A minibinder against an Alcanivorax thioredoxin-like protein

The starting design was a 63-residue minibinder that laid its second and third helices against its target, a thioredoxin-like fold domain-containing protein from an unclassified Alcanivorax. All structures and outcomes here were computed, and none was measured.

The target sequence: MHQGYRWLAVWIFIVAIPATGLANDMAAPAGIWTETAQQENILVGNDSNTQVLIIYDPNCPYSAIHYTRLKKLIPEFSARWVAVSYYKNNSNARNRAIIEADDPAEALDENFSSYDYEHQQGAWPIDDQNDVITVNQKEFKARWQSWVGATPITLVRSNGGTTRMFFGAIHNEGKEEAFLEFVDNNLK

The starting binder: MSEEKKQVLKEQQERLQELLPLLDPDDAPVLTHGYEQIVKAAEDLTPETMERNFEWRVRAVMN

A model of the two together, with the target as the first chain:
């Protein structure tokens, strides 16, 4: 059988080039940091000077997973959470109710800590009278769609002005390890 | 929806089926979800953006 070397080469090649924690670490689309930083946001954590932005939808299951696992993984992690409203028809109403709550960070925490995975919706109560979509929110959603069209997205800007993107949620231990490496590499 | 976009989605679905058995069990639903989001958004995307989005989602789940 002459195929033994081909099989060995394929296995060695696959094993020798592992997908490490850098697989989710991507160059950020041009302009994404500046435009996301201008949006309404919720500071989670104690560092108001944080260089971390997280784009989310309050009904997105992977945004909920990312929030919950990140809080356990790095309890003191500070980030500004910026909503896009796309996942469900009531995403804008839920976003408005969270951001207009007396304590938006606590509302966001309740929304995701009690997330309803069966119905794929956030837990924070909706007030239908809060469902107003501004021109700025529509414009940001359109740009988000053209850049990445996904949540969660974590953006990190270094002191040197380089922006990197972690694509997707930390849904398992391998992605948690990748996220720790991403932060260590890019927040310096 | 345009015929070009339908062809992109068909090719992505075929590639998804090829990739699913290679993924860890907890990564496979993430990529399936990602494909479903591209389908849902397709009327609002260009074919180039659809292709780029899928490649990012594949990269994000491969170990």
């Amino acid at each position: 059988m002459h195929q033994g070397y081909r099989w060995l080469a394929v296995w060695i090649f696959i094993v020798a080039i592992p997908a490490t924690g850098l697989a989710n670490d991507m160059a950020a689309p041009a302009g994404i940091w500046t435009e996301t930083a201008q949006q309404e946001n919720i500071l989670v954590g104690n560092d108001s000077n944080t260089q971390v932005l997280i784009i989310y939808d309050p009904n997105c299951p992977y945004s909920a997973i990312h929030y919950t696992r990140l809080k356990k993984l790095i309890p003191e992690f500070s980030a500004r959470w910026v909503a896009v409203s796309y996942y469900k028809n009531n995403s804008n109403a839920r976003n408005r109710a969270i951001i207009e709550a007396d304590d938006p960070a606590e509302a966001l925490d309740e929304n995701f800590s009690s997330y309803d995975y069966e119905h794929q919706q956030g837990a924070w109560p909706i007030d239908d009278q809060n469902d107003v979509i501004t021109v700025n929110q529509k414009e940001f959603k359109a740009r988000w769609q053209s850049w990445v069209g996904a949540t969660p997205i974590t953006l990190v800007r270094s002191n040197g002005g380089t922006t990197r993107m972690f694509f997707g949620a930390i849904h398992n231990e391998g992605k948690e390890e990748a996220f720790l490496e991403f932060v260590d590499n890019n927040l310096k | 929806m345009s015929e070009e976009k339908k062809q992109v989605l068909k090719e992505q679905q075929e590639r998804l089926q090829e990739l699913l058995p290679l993924l860890d069990p907890d990564d496979a639903p993430v990529l399936t979800h990602g494909y479903e989001q591209i389908v849902k958004a397709a009327e609002d995307l260009t074919p180039e953006t659809m292709e780029r989005n899928f490649e990012w989602r594949v990269r994000a789940v491969m170990n």

On the binder's second helix, Asp26, Asp27 and Val30 gathered around target His171 and Asn172, while His33, Gln37 and Lys40 ran past target Tyr62 and Tyr87. On the third helix, Trp56 lay in a largely hydrophobic patch around target Met26 and Phe167, and binder Arg52, Asn53, Arg57 and Arg59 hydrogen-bonded to the target's backbone. Each trial made a change to the template, meaning the best design so far.

The first trial, Pro29Ala, was computed to bind more tightly. Both residues only grazed target Tyr62, but binder His33 now hydrogen-bonded to target Tyr87 instead of packing against it, and binder Asp26 gained contact with target His171. Removing a rigid proline may have let the second helix settle better. Ala29 was carried forward in the template.

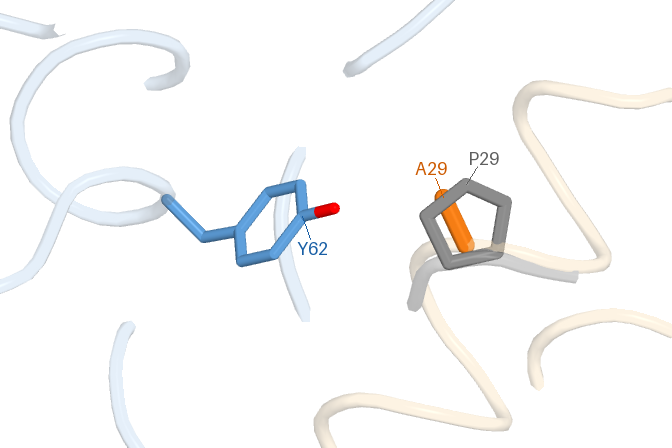
Pro29Ala is shown beside target Tyr62, with the old side chain gray, the new one orange and the target blue. Here and below, any dashes link polar atoms that lie close in one sampled model; the text goes by what most predictions agree on, which may be fewer bonds.

Arg57Met, placed in the template, seemed highly unfavorable to predicted binding. Methionine still rested against target Phe167 but could not reproduce arginine's hydrogen bond to the backbone of target Gly149, and binder Ala60 lost its bond to target Asn24. Hydrophobic contact alone was apparently insufficient here.

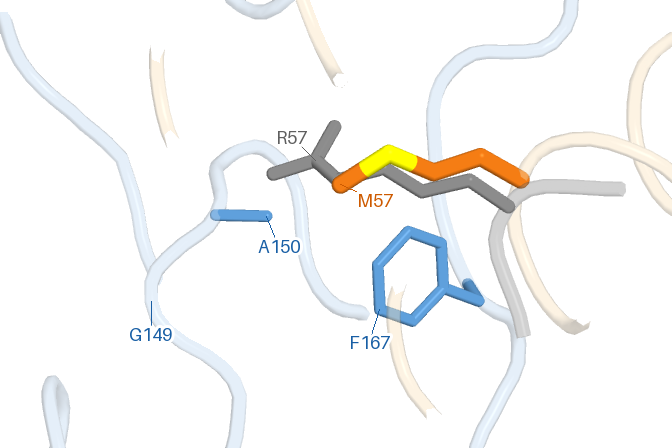
Arg57Met is shown with target Gly149, Ala150 and Phe167.

Given Ala60Met, binding was expected to be greatly diminished. Alanine had sat against target Phe167, its backbone hydrogen-bonded to target Asn24 and Lys175. The methionine variant could not be placed reliably on the target, so crowding by the longer side chain was only a plausible explanation.

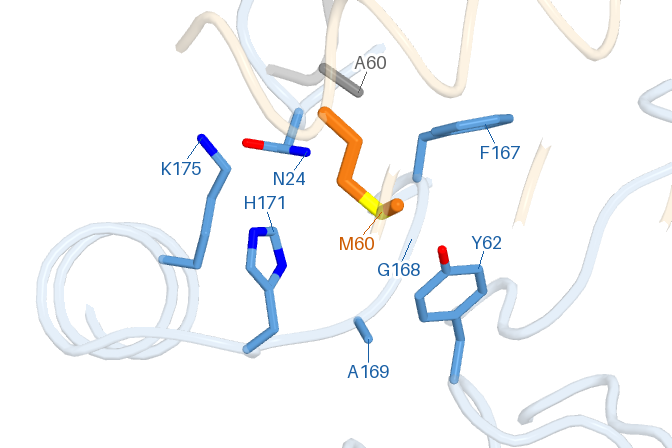
Ala60Met appears among target residues including Asn24, Phe167 and Lys175.

For Arg57Tyr, weaker binding was computed. Like methionine, tyrosine kept the contact with target Phe167 and lost the bond to target Gly149, though the penalty was smaller. Together, the two replacements suggested that arginine's long reach and hydrogen-bonding tip mattered.

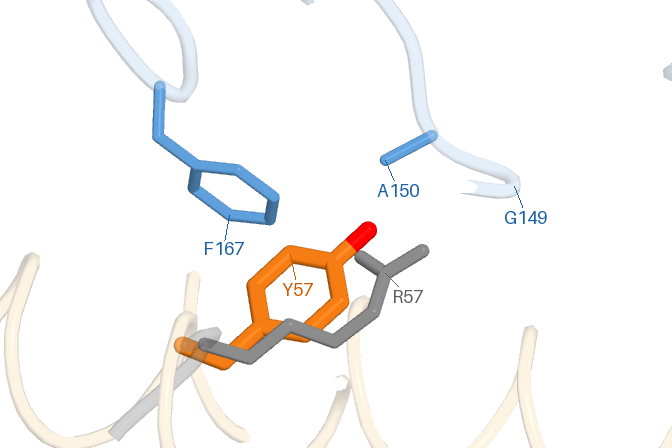
Arg57Tyr is shown with target Gly149, Ala150 and Phe167.

In the template, Gln37Arg seemed inconsequential for predicted binding. Glutamine had only brushed target Tyr86 and Tyr87. Arginine leaned on that Tyr87, but binder Lys40 lost its hydrogen bond to the same residue's backbone, so gain and loss may have cancelled. Gln37 stayed.

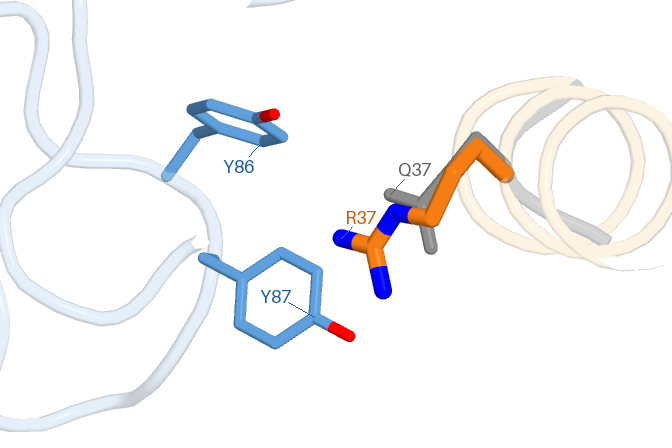
Gln37Arg appears beside target Tyr86 and Tyr87.

With Leu22Lys, binding was expected to be essentially unaltered. This position lay on the binder's first helix, and neither side chain held a lasting contact with the target, which probably left the new charge with little to do. The template kept Leu22.

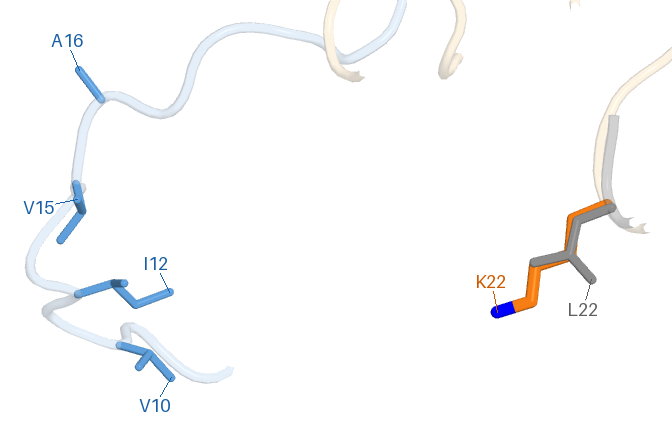
Leu22Lys is shown with target Val10, Ile12, Val15 and Ala16.

For Ala60Pro, the computed binding was much weaker. Proline kept the backbone hydrogen bond to target Lys175, but it merely touched target Asn24 and left target Phe167, and the binder shifted. Proline lacks the amide hydrogen that a helix uses, so it may have distorted the end of the third helix. Neither replacement matched small, helix-friendly alanine.

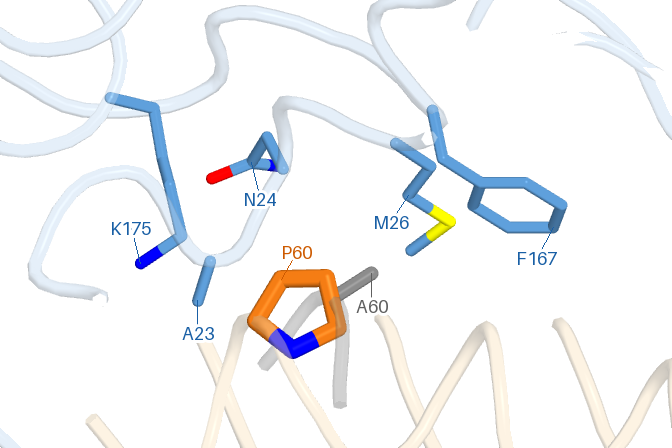
Ala60Pro appears among target residues including Asn24, Phe167 and Lys175.

Introducing Asp27Arg appeared strongly unfavorable to modelled binding. Aspartate had hydrogen-bonded to both His171 and Asn172 of the target, whereas with arginine no dependable arrangement of the complex emerged. A long, positive side chain presumably could not stand in for a short carboxylate against this loop.

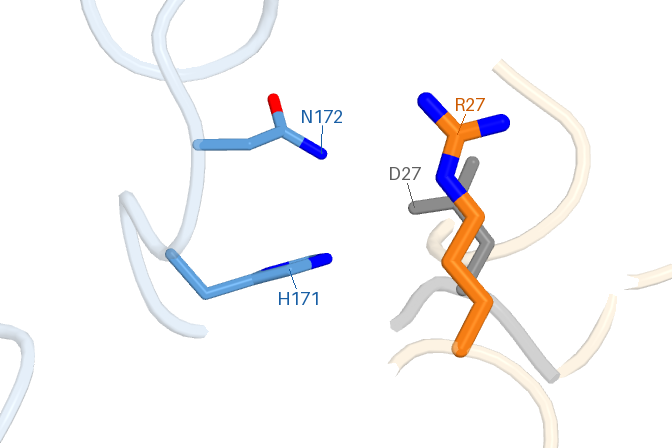
Asp27Arg is shown beside target His171 and Asn172.

Given Thr49Tyr, the expected binding was about the same. Threonine, on the binder's third helix, had scarcely reached target Gln145 and Ser146. Tyrosine lay against that serine and hydrogen-bonded to the target backbone at Gln145, Val148 and Gly149. However, binder Arg52 lost its bond to target Ser146, and binder Trp56 lost touch with target Met165, perhaps offsetting the gains. The change was not kept.

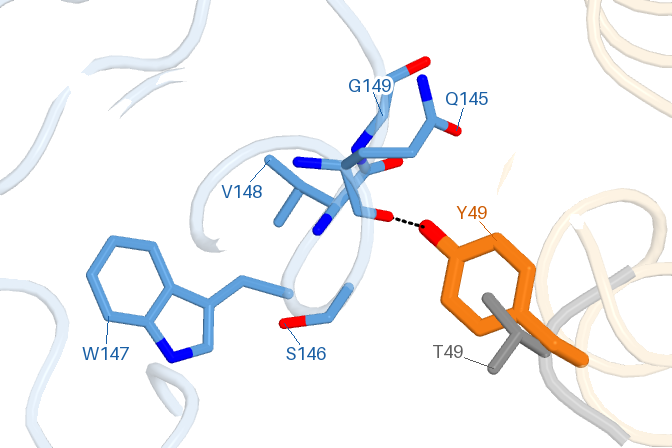
Thr49Tyr appears along target residues Gln145 through Gly149.

Leu45Tyr was computed to leave binding much as it was. Leucine, in a binder loop, had rested on target Gln145. Tyrosine preserved that contact and added hydrogen bonds to the glutamine and to the backbone of target Gly149. The contacts did not explain why this brought no benefit, and the template kept leucine.

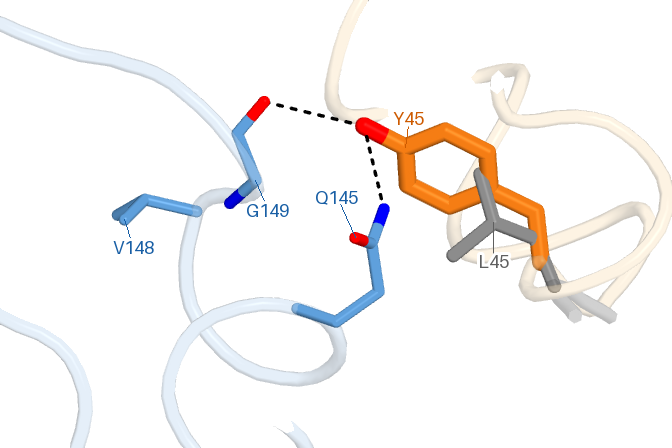
Leu45Tyr is shown with target Gln145, Val148 and Gly149.

Leu22Val, placed in the template, seemed to matter little for predicted binding, and was not adopted. Valine, like leucine, made no persistent contact with the target. Elsewhere, binder Arg59 lost its contact with target Ala23 and its hydrogen bonds to the target backbone, apparently at little cost.

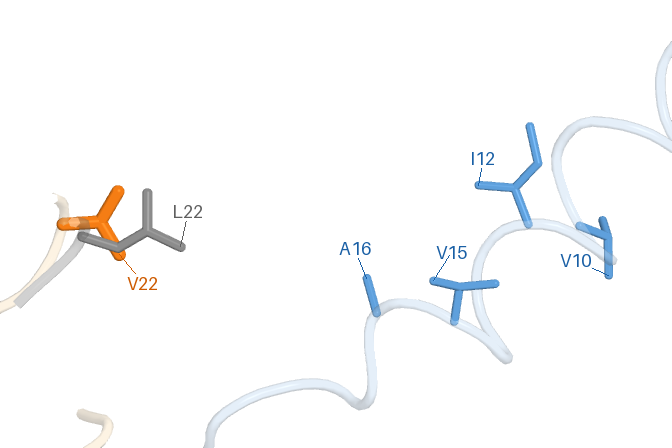
Leu22Val appears with target Val10, Ile12, Val15 and Ala16.

With Val30Phe, binding was expected to diminish sharply. Valine had fitted against target Tyr62 and His171. Phenylalanine also reached target Phe167 and Gly168, and its backbone hydrogen-bonded to target Tyr62, but binder Asp26 lost its contact with target His171 and its hydrogen bond to target Asn172, and binder Ala60 lost its bond to target Asn24. The bulky ring probably displaced these contacts.

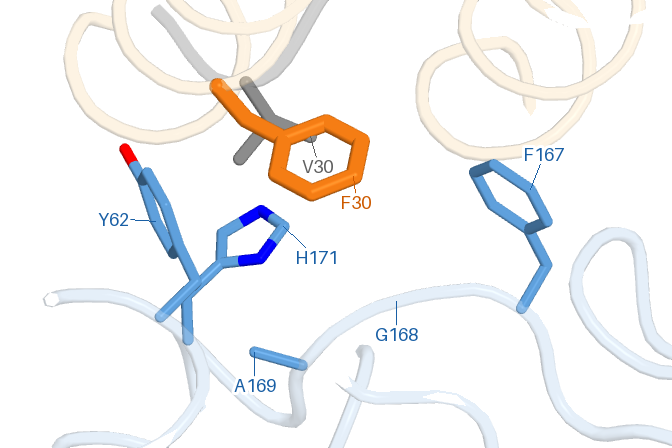
Val30Phe is shown with target Tyr62, Phe167, Gly168 and His171.

Arg59Val was computed to bind more weakly. Valine still touched target Ala23 and Met26, but the hydrogen bonds to the backbone of target Ala23 and Asp25 disappeared, and the binder moved. Since Leu22Val had shed those same bonds at little predicted cost, the movement, or valine's poor fit in a helix, may have mattered more. The template kept arginine.

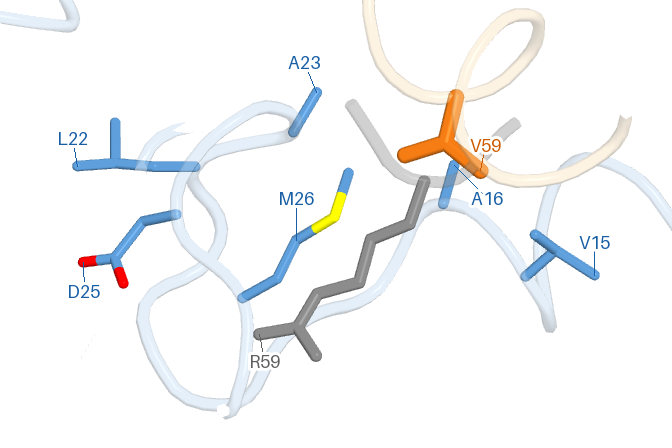
Arg59Val appears with target Ala23, Asp25 and Met26.

In the template, Asn63Phe seemed unfavorable to predicted binding. The binder's terminal asparagine had hydrogen-bonded to target Lys175, whereas phenylalanine lay against target Ala23. That small hydrophobic contact apparently did not repay the lost polar one.

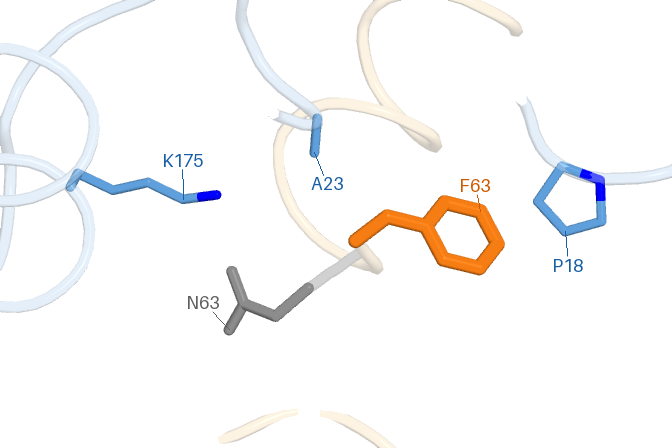
Asn63Phe is shown with target Pro18, Ala23 and Lys175.

Given Trp56Met, binding was expected to improve. Methionine retained the contacts with target Met26, Val148 and Phe167 while giving up those with target Trp147 and Met165. A slimmer, flexible side chain may have fitted this patch more comfortably, although the contacts alone did not establish why. Met56 joined the template.

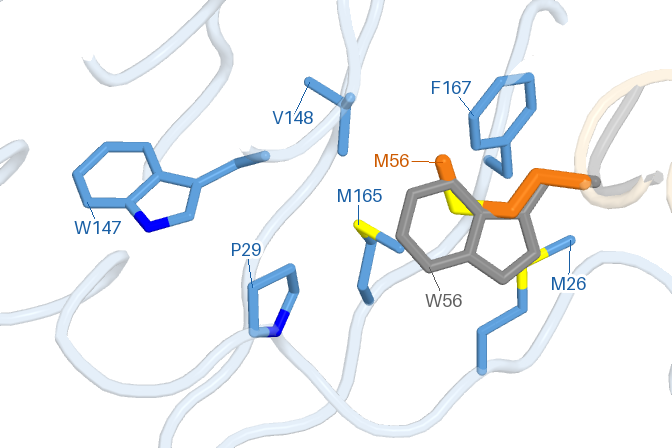
Trp56Met appears with target Met26, Trp147, Val148, Met165 and Phe167.

The best design overall was Pro29Ala + Trp56Met, which had a confidently modelled interface and was predicted to bind far better than the start.

Its sequence: MSEEKKQVLKEQQERLQELLPLLDPDDAAVLTHGYEQIVKAAEDLTPETMERNFEMRVRAVMN

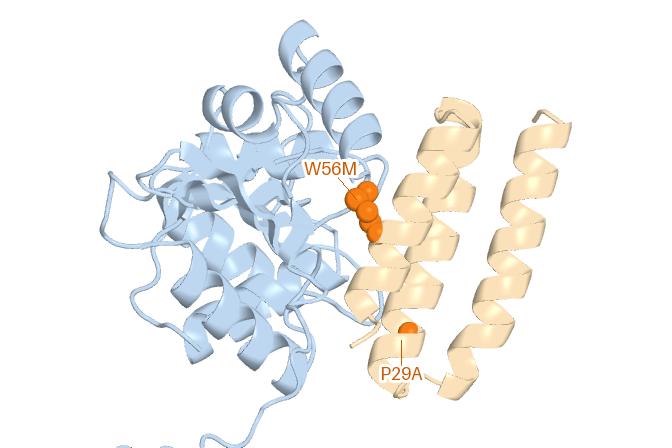
The final complex shows the target in pale blue and the binder in pale orange, with the changed side chains as orange spheres.

The predictions favored an interface carried by the binder's second and third helices. On the second, they preferred a short, acidic Asp27 at target His171 and Asn172, alanine over proline at 29, and a compact Val30. On the third, they preferred a flexible, hydrophobic Met56, an Arg57 able to reach the backbone of target Gly149, arginine over valine at 59, and a small Ala60 against target Phe167, followed by a polar Asn63 near target Lys175. The things to avoid in the binder were extra bulk at 30 or 60, proline at 60, charge reversal at 27, and loss of the polar groups at 57 or 63. Added contacts at 37, 45 and 49 brought no clear predicted gain, so a good fit appeared to count for more than touching more of the target.